The binder covers a largely aromatic surface of its target, a bacterial metal-binding protein. Phenylalanines and tyrosines from helices and a cysteine-bearing loop form the middle of the site, with short strands and charged side chains around it. The binder is a helical minibinder of 91 residues. All structures and effects on binding described here are computed, not measured.

Target sequence: MSSEHYKFFNHRECEFFPCHKGLEDDEFNCLFCYCPLYFLGDKCGGSFKITGSGVKDCTDCLFPHRKENYEKMMEKIRGFMREEAEKRKKDTEK

Starting binder: GPSYAERQLFAYMRRVHHAMRRGSADPDMLRRYVRILFSAGISYADVQRQMMDIAILRRNRDLARSVLEVAEEIPEPESEEVRRRLRRYLQ

Here is the predicted structure of the unmutated complex.
């Protein structure tokens, strides 16, 4: 029952595939296509630019799309969710 | 491994992201997205900022208008910067 398919999603049928250059097509992970680390801002650990209009532009970032980064992605995601849950507990206890 | 709830969340985020990239600007979709991600531990302002950035980066004014509509319905002070930037973009 423990399959590895939950760690990787290769969406070849996506009209934008591959939305980033620099990985072989069969190595491109679409699981985090929307990058959840966006919410960490400049502490995300990825490669981004801030445009002239102030938008965080991740066009050249491959971090969430590398197969070997699945566990690193999950560690960071669970980390910020834990921090937000703690913040909400403190706000409620006031 | 990820929990069932985590897997469902990631799949949902991906679906809504693809809809926005395809040009969808449905404000009901955006309202649900903001509230579901809030339940999962992401602030309203953070989600709204992400939606705003997608709209601006892709030059989708319909999406920008819908994000502003949703942001104006949520009185959170942290969303004021998003509202201000979207009003300027849509001028």

Each round mutates the incumbent, the best binder so far, and compares the variant with it.

## Round 1: Y33W

Y33W ranks far lower than the starting design. The binder's tyrosine, on helix 2, only grazes target Y34, yet with tryptophan the complex cannot be modelled reliably. The larger ring may not fit.

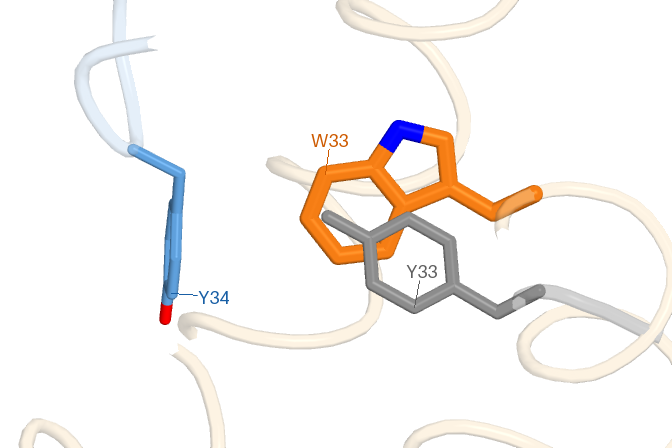
Y33W beside target Y34, with the old side chain gray, the new one orange and the target's residues blue. Only one of the repeated predictions is pictured each time, with dashes for its possible hydrogen bonds; the text follows the consensus of the predictions, so the two can differ.

## Round 2: R7D and R49W

R7D with R49W ranks about level, so the starting design stays. On helix 1, aspartate gives up the contact that R7 makes with target Y6. On helix 3, position 49 just brushes target Y38 with either side chain. Neither arginine seems essential, unless the effects cancel.

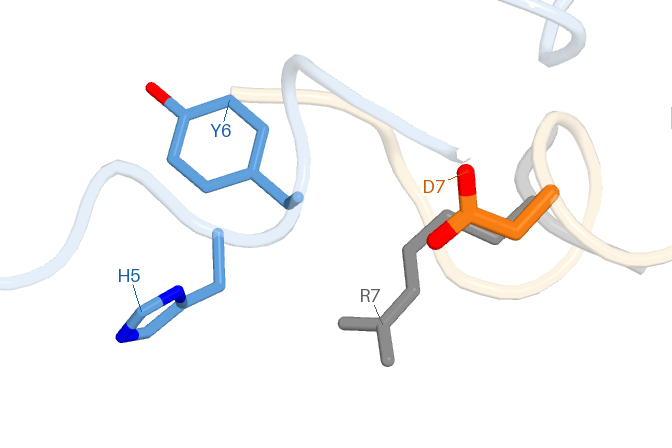
R7D with target H5 and Y6.

## Round 3: D46L

D46L outperforms the starting design in silico and becomes the incumbent. The aspartate on helix 3 hardly reaches target F39, whereas leucine rests against both F39 and F80. Binder M13 and V47 also gain contact with F39, although Q50 loses its hydrogen bond to target Y34. A nonpolar side chain probably suits these rings better than a carboxylate, which is costly to take out of water.

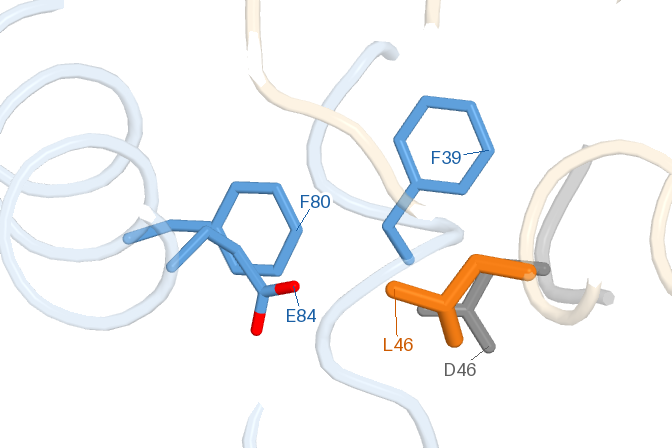
D46L with target F39, F80 and E84.

## Round 4: H18Y and L46V

Together, H18Y and L46V rank lower. On helix 1, tyrosine replaces histidine's glancing contacts with packing against target C14 and F16. The shorter valine, however, no longer reaches target F80, and binder V47 loses target F39. Thinner packing there may be the cost, but the mutations are not tested separately.

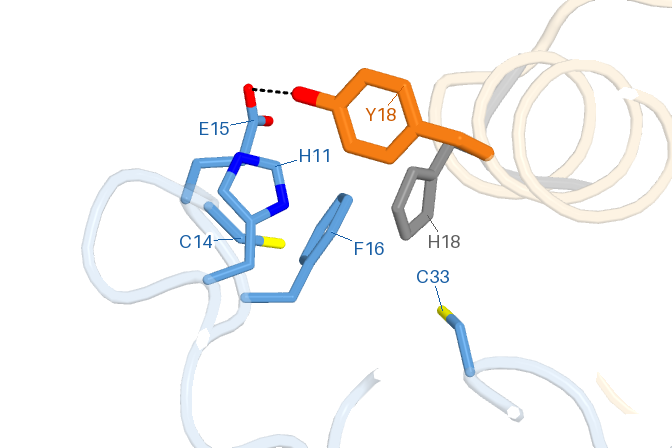
H18Y with target H11, C14, E15, F16 and C33.

## Round 5: I42Y and R85L

The variant with I42Y and R85L underperforms the incumbent. At loop position 42, tyrosine keeps target F39 and M81, adding F80 and a backbone hydrogen bond to R88. On helix 5, leucine cannot replace arginine's hydrogen bond to the backbone of target S53, and binder V47 again loses its contact. Added contacts need not make a better design.

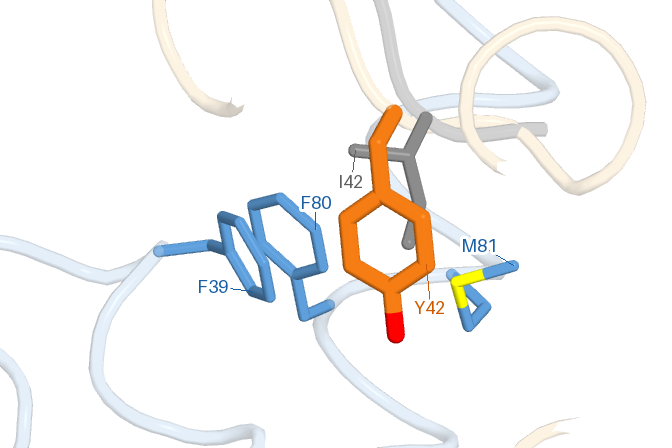
I42Y with target F39, F80 and M81.

## Round 6: M51L

M51L leaves the ranking essentially unchanged and is set aside. Neither side chain at this helix 3 position holds a lasting contact with the target, which fits a neutral exchange of similar nonpolar residues.

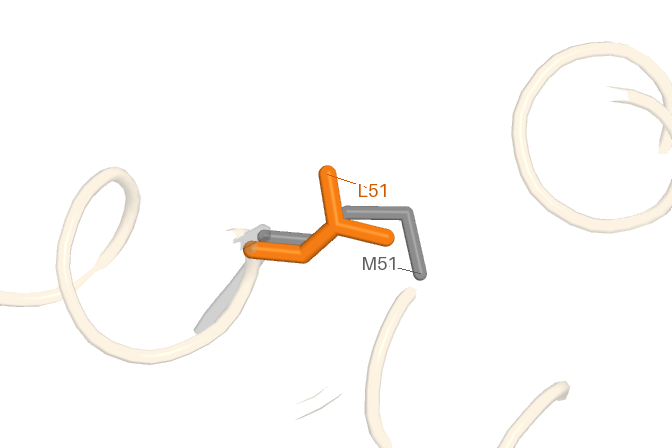
M51L, with no target residue near enough to draw.

## Round 7: G41D and V47I

G41D plus V47I ranks lower. The loop glycine only skims target E84 and R88, while aspartate contacts A85 and forms a salt bridge with R88. On helix 3, isoleucine loses most of valine's packing against target F39 despite being larger. An exposed salt bridge may be too little compensation, since water competes for both charges.

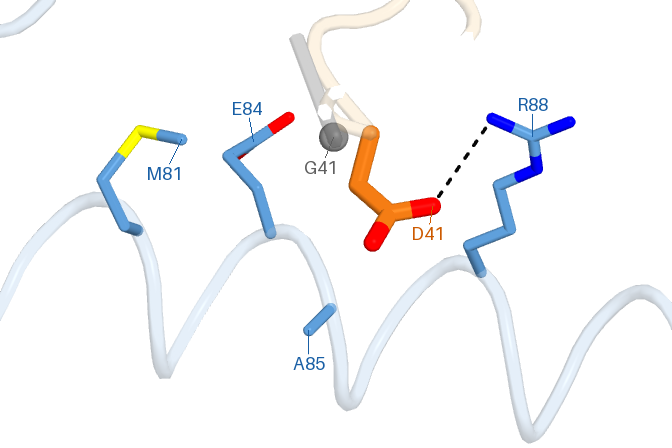
G41D with target M81, E84, A85 and R88.

## Round 8: L57K

L57K underperforms by a wide margin. The helix 3 leucine lies lightly against target T51 and V55, and the lysine variant has no dependable placement on the target. A charge may be poorly tolerated beside these strands, though such light contacts do not explain so large a drop.

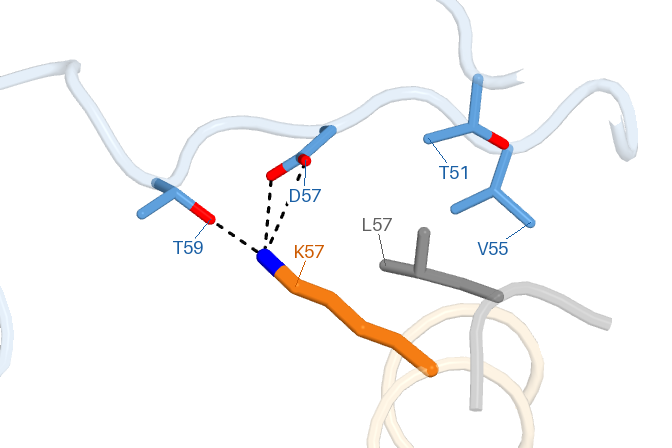
L57K with target T51, V55, D57 and T59.

## Round 9: G1F and R22I

With G1F and R22I, the design ranks far lower. At the N-terminus, phenylalanine meets target Y6, but glycine's backbone hydrogen bond to target R78 disappears. On helix 1, isoleucine forfeits arginine's salt bridge with target E15 and its packing against F16. The binder shifts, which suggests that at least one of the original residues helps hold it in position.

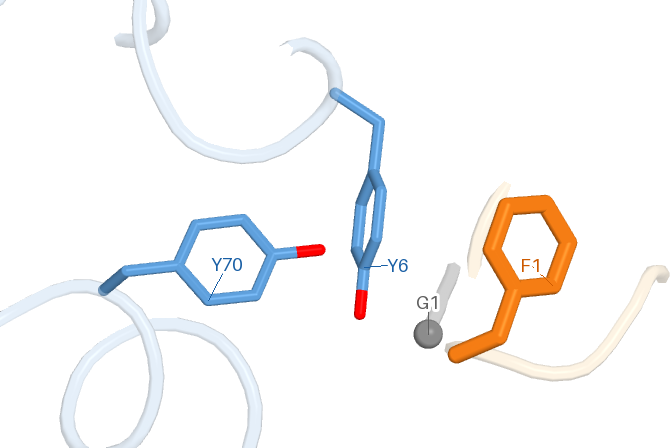
G1F with target Y6 and Y70.

## Round 10: S39G

S39G roughly ties with the incumbent and is not kept. This helix 2 position makes no persistent target contact before or after. Gains elsewhere, including binder M13 against target P36, bring no clear advantage.

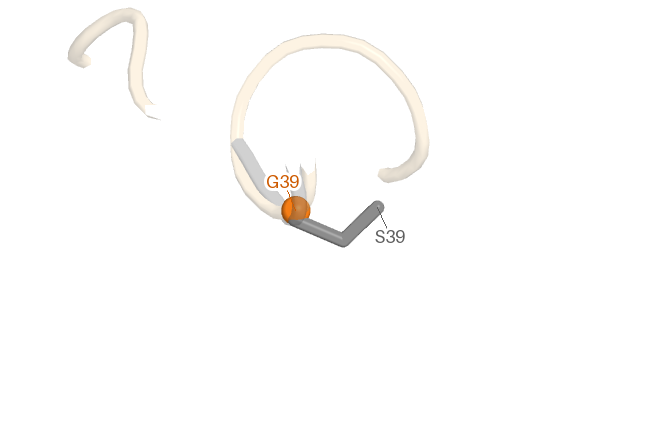
S39G, with no target residue in drawing range.

## Round 11: I54M

I54M ranks higher and joins D46L in the incumbent. The helix 3 isoleucine lies against target Y34, whereas methionine has no stable target contact. Binder M13 gains target P36, but it does so in round 10 without benefit, so the contacts do not explain the improvement. Perhaps the flexible, unbranched methionine lets the helices settle better.

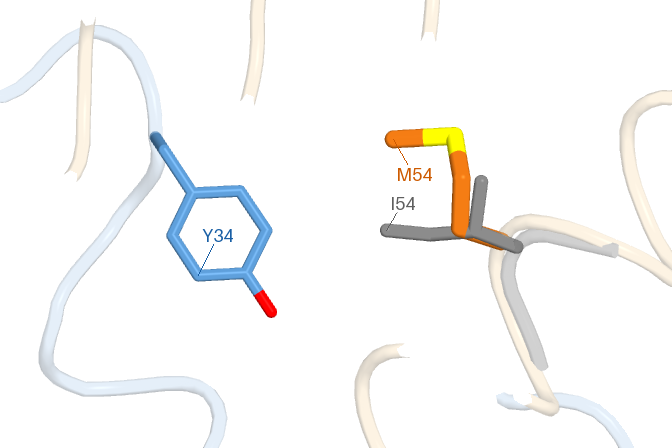
I54M with target Y34.

## Round 12: G1Y

G1Y underperforms the new incumbent. The terminal residue keeps its backbone hydrogen bond to target R78 and adds packing against Y6, while binder L37 loses target F39. The cause is unclear, but neither aromatic residue tried at this terminus appears in an improved design.

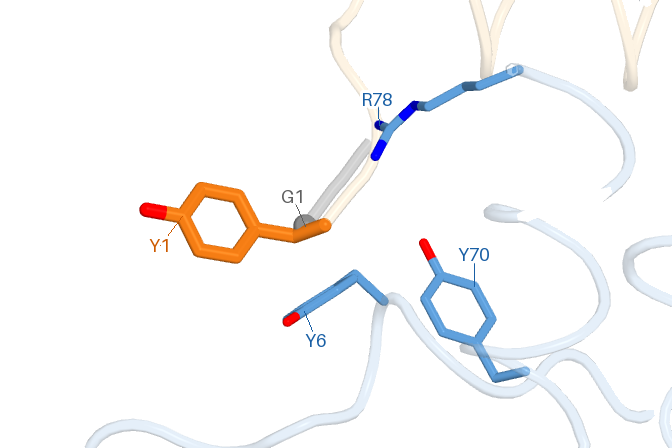
G1Y with target Y6, Y70 and R78.

## Round 13: Q50V

Q50V makes no clear difference to the ranking, and glutamine stays. From helix 3, valine still contacts target Y38 and F39 but not Y34, so the amide seems dispensable. Binder L37 loses target F39 here too, making that loss alone a weak explanation for round 12.

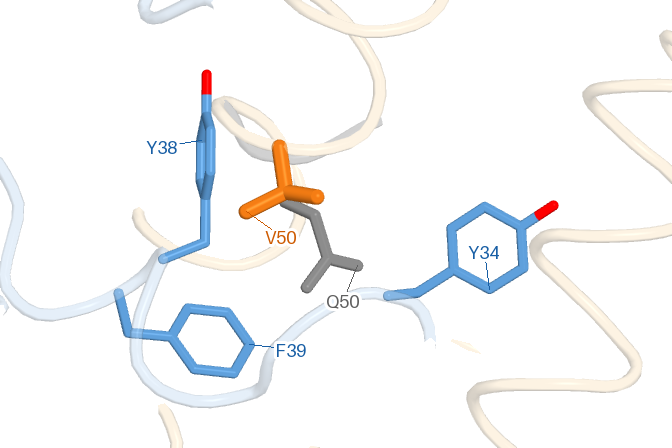
Q50V with target Y34, Y38 and F39.

## Round 14: L46Y

L46Y ranks lower. Tyrosine retains leucine's partners, target F39 and F80, and adds a hydrogen bond to E84, while binder L37 loses F39. The rigid ring may crowd this spot. Of the residues tried here, leucine appears to offer the best balance of reach and bulk.

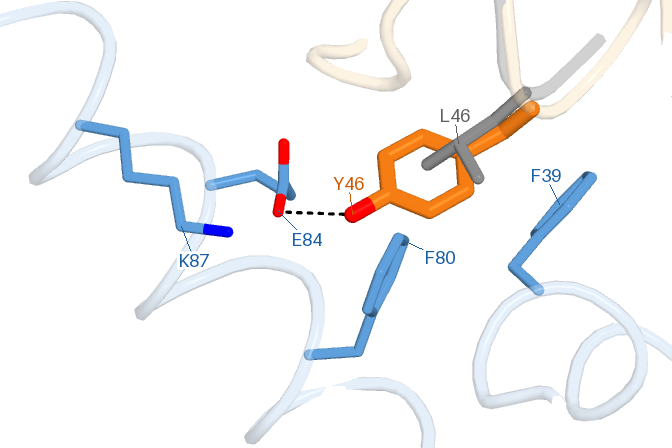
L46Y with target F39, F80, E84 and K87.

## Round 15: H17I

H17I sends the design far lower in the ranking. Both side chains contact target Y34 from helix 1, but binder M13 loses target P36 and binder V47 loses target F39. A branched side chain may be a poor substitute for histidine's flat, polar ring, disturbing the fit beyond its own position.

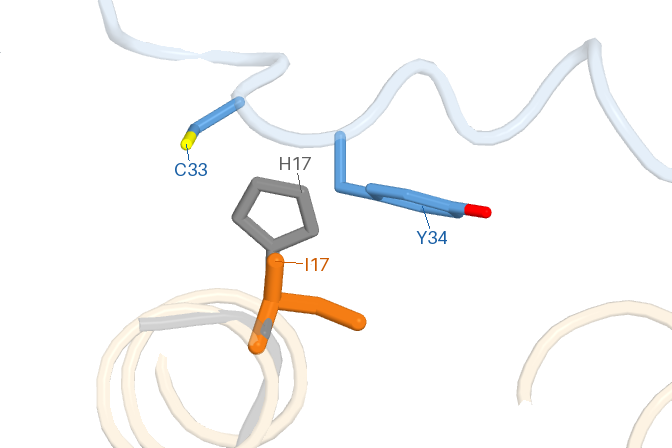
H17I with target C33 and Y34.

## Round 16: F38Y and M51L

F38Y with M51L outperforms the incumbent, and both are carried forward. On helix 2, tyrosine keeps phenylalanine's packing and backbone hydrogen bond with target R88, while leucine at 51 now just reaches target Y34. M51L alone is neutral in round 6, which hints at a role for F38Y, but that comparison precedes I54M. The gain belongs to the pair, and these small contact changes leave it unexplained.

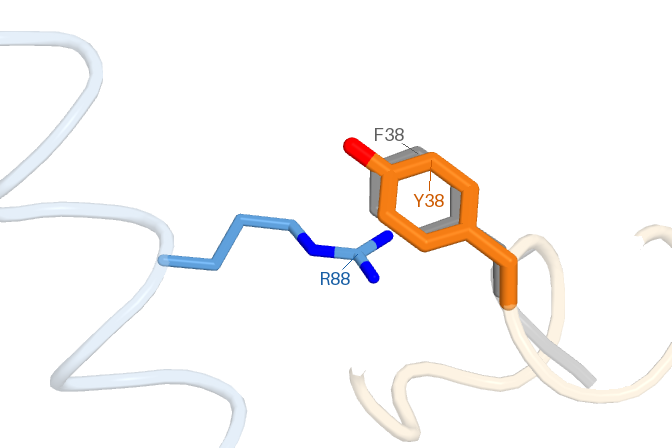
F38Y with target R88.

## Round 17: R58N

R58N ranks lower. Neither residue engages the target steadily from helix 3, yet binder M13 loses target Y34 and P36, and binder M20 also loses Y34. The arginine may support the interface indirectly, as asparagine is less favorable in a helix.

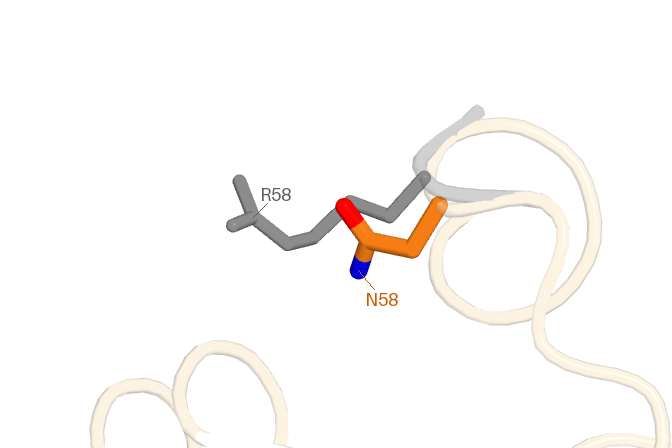
R58N, with no target residue close enough to show.

## Round 18: L37M

L37M performs on a par with the incumbent in silico, so leucine remains. Both side chains lean against target F39 from helix 2, suggesting that either medium-sized nonpolar residue serves.

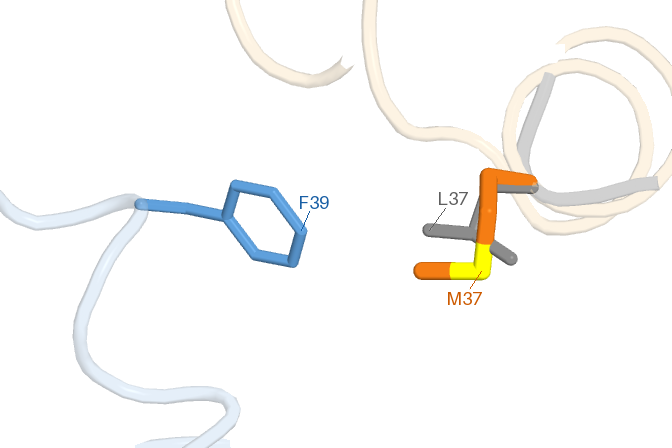
L37M with target F39.

## Round 19: M13V and Y33I

Combining M13V and Y33I ranks far lower. In the incumbent, M13 on helix 1 spans target Y34, P36 and F39, and Y33 on helix 2 also meets Y34. The variant yields no trustworthy model of the complex. Shorter, branched side chains probably fail to fill this space, though either mutation could be responsible.

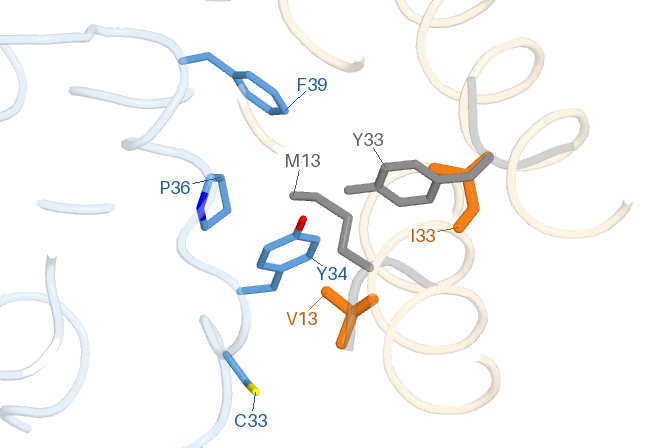
M13V and Y33I laid onto the earlier design's pose, with target C33, Y34, P36 and F39.

## The resulting design

The best design is the incumbent from round 16, carrying F38Y, D46L, M51L and I54M. It ranks far higher than the start, and its interface is predicted with confidence.

Final binder: GPSYAERQLFAYMRRVHHAMRRGSADPDMLRRYVRILYSAGISYALVQRQLMDMAILRRNRDLARSVLEVAEEIPEPESEEVRRRLRRYLQ

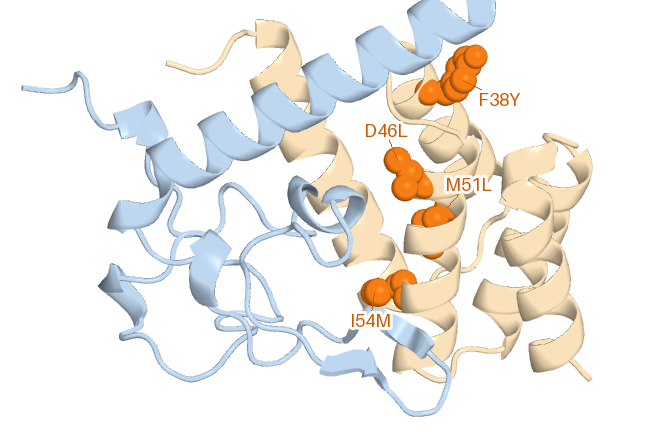
The final complex, with the target pale blue, the binder pale orange and side chains that differ from the start as orange spheres.

The predictions favor a binder that covers the target's aromatic center with closely fitting nonpolar side chains. Binder M13, L37, I42, L46 and V47 surround target F39, and binder F10, never mutated here, lies against target F32, P36, M74 and I77. The clearest preference is for leucine at 46, over charged aspartate or bulky tyrosine. Around target Y34, the predictions favor keeping the binder's H17 ring and the M13 and Y33 pair, with methionine at 54. Tyrosine at binder position 38 and leucine at 51 are favored in combination.

At the rim, the favored design keeps polar links from binder R22 to target E15, from G1 and E6 to target R78, from D53 to target Y38, and from R85 to the backbone of target S53, although their separate contributions are not established. Changes to avoid include tryptophan at binder position 33, isoleucine at 17, lysine at 57, asparagine at 58 and an aromatic N-terminus. In these models, an extra hydrogen bond or salt bridge at the edge does not pay off when packing at the center loosens.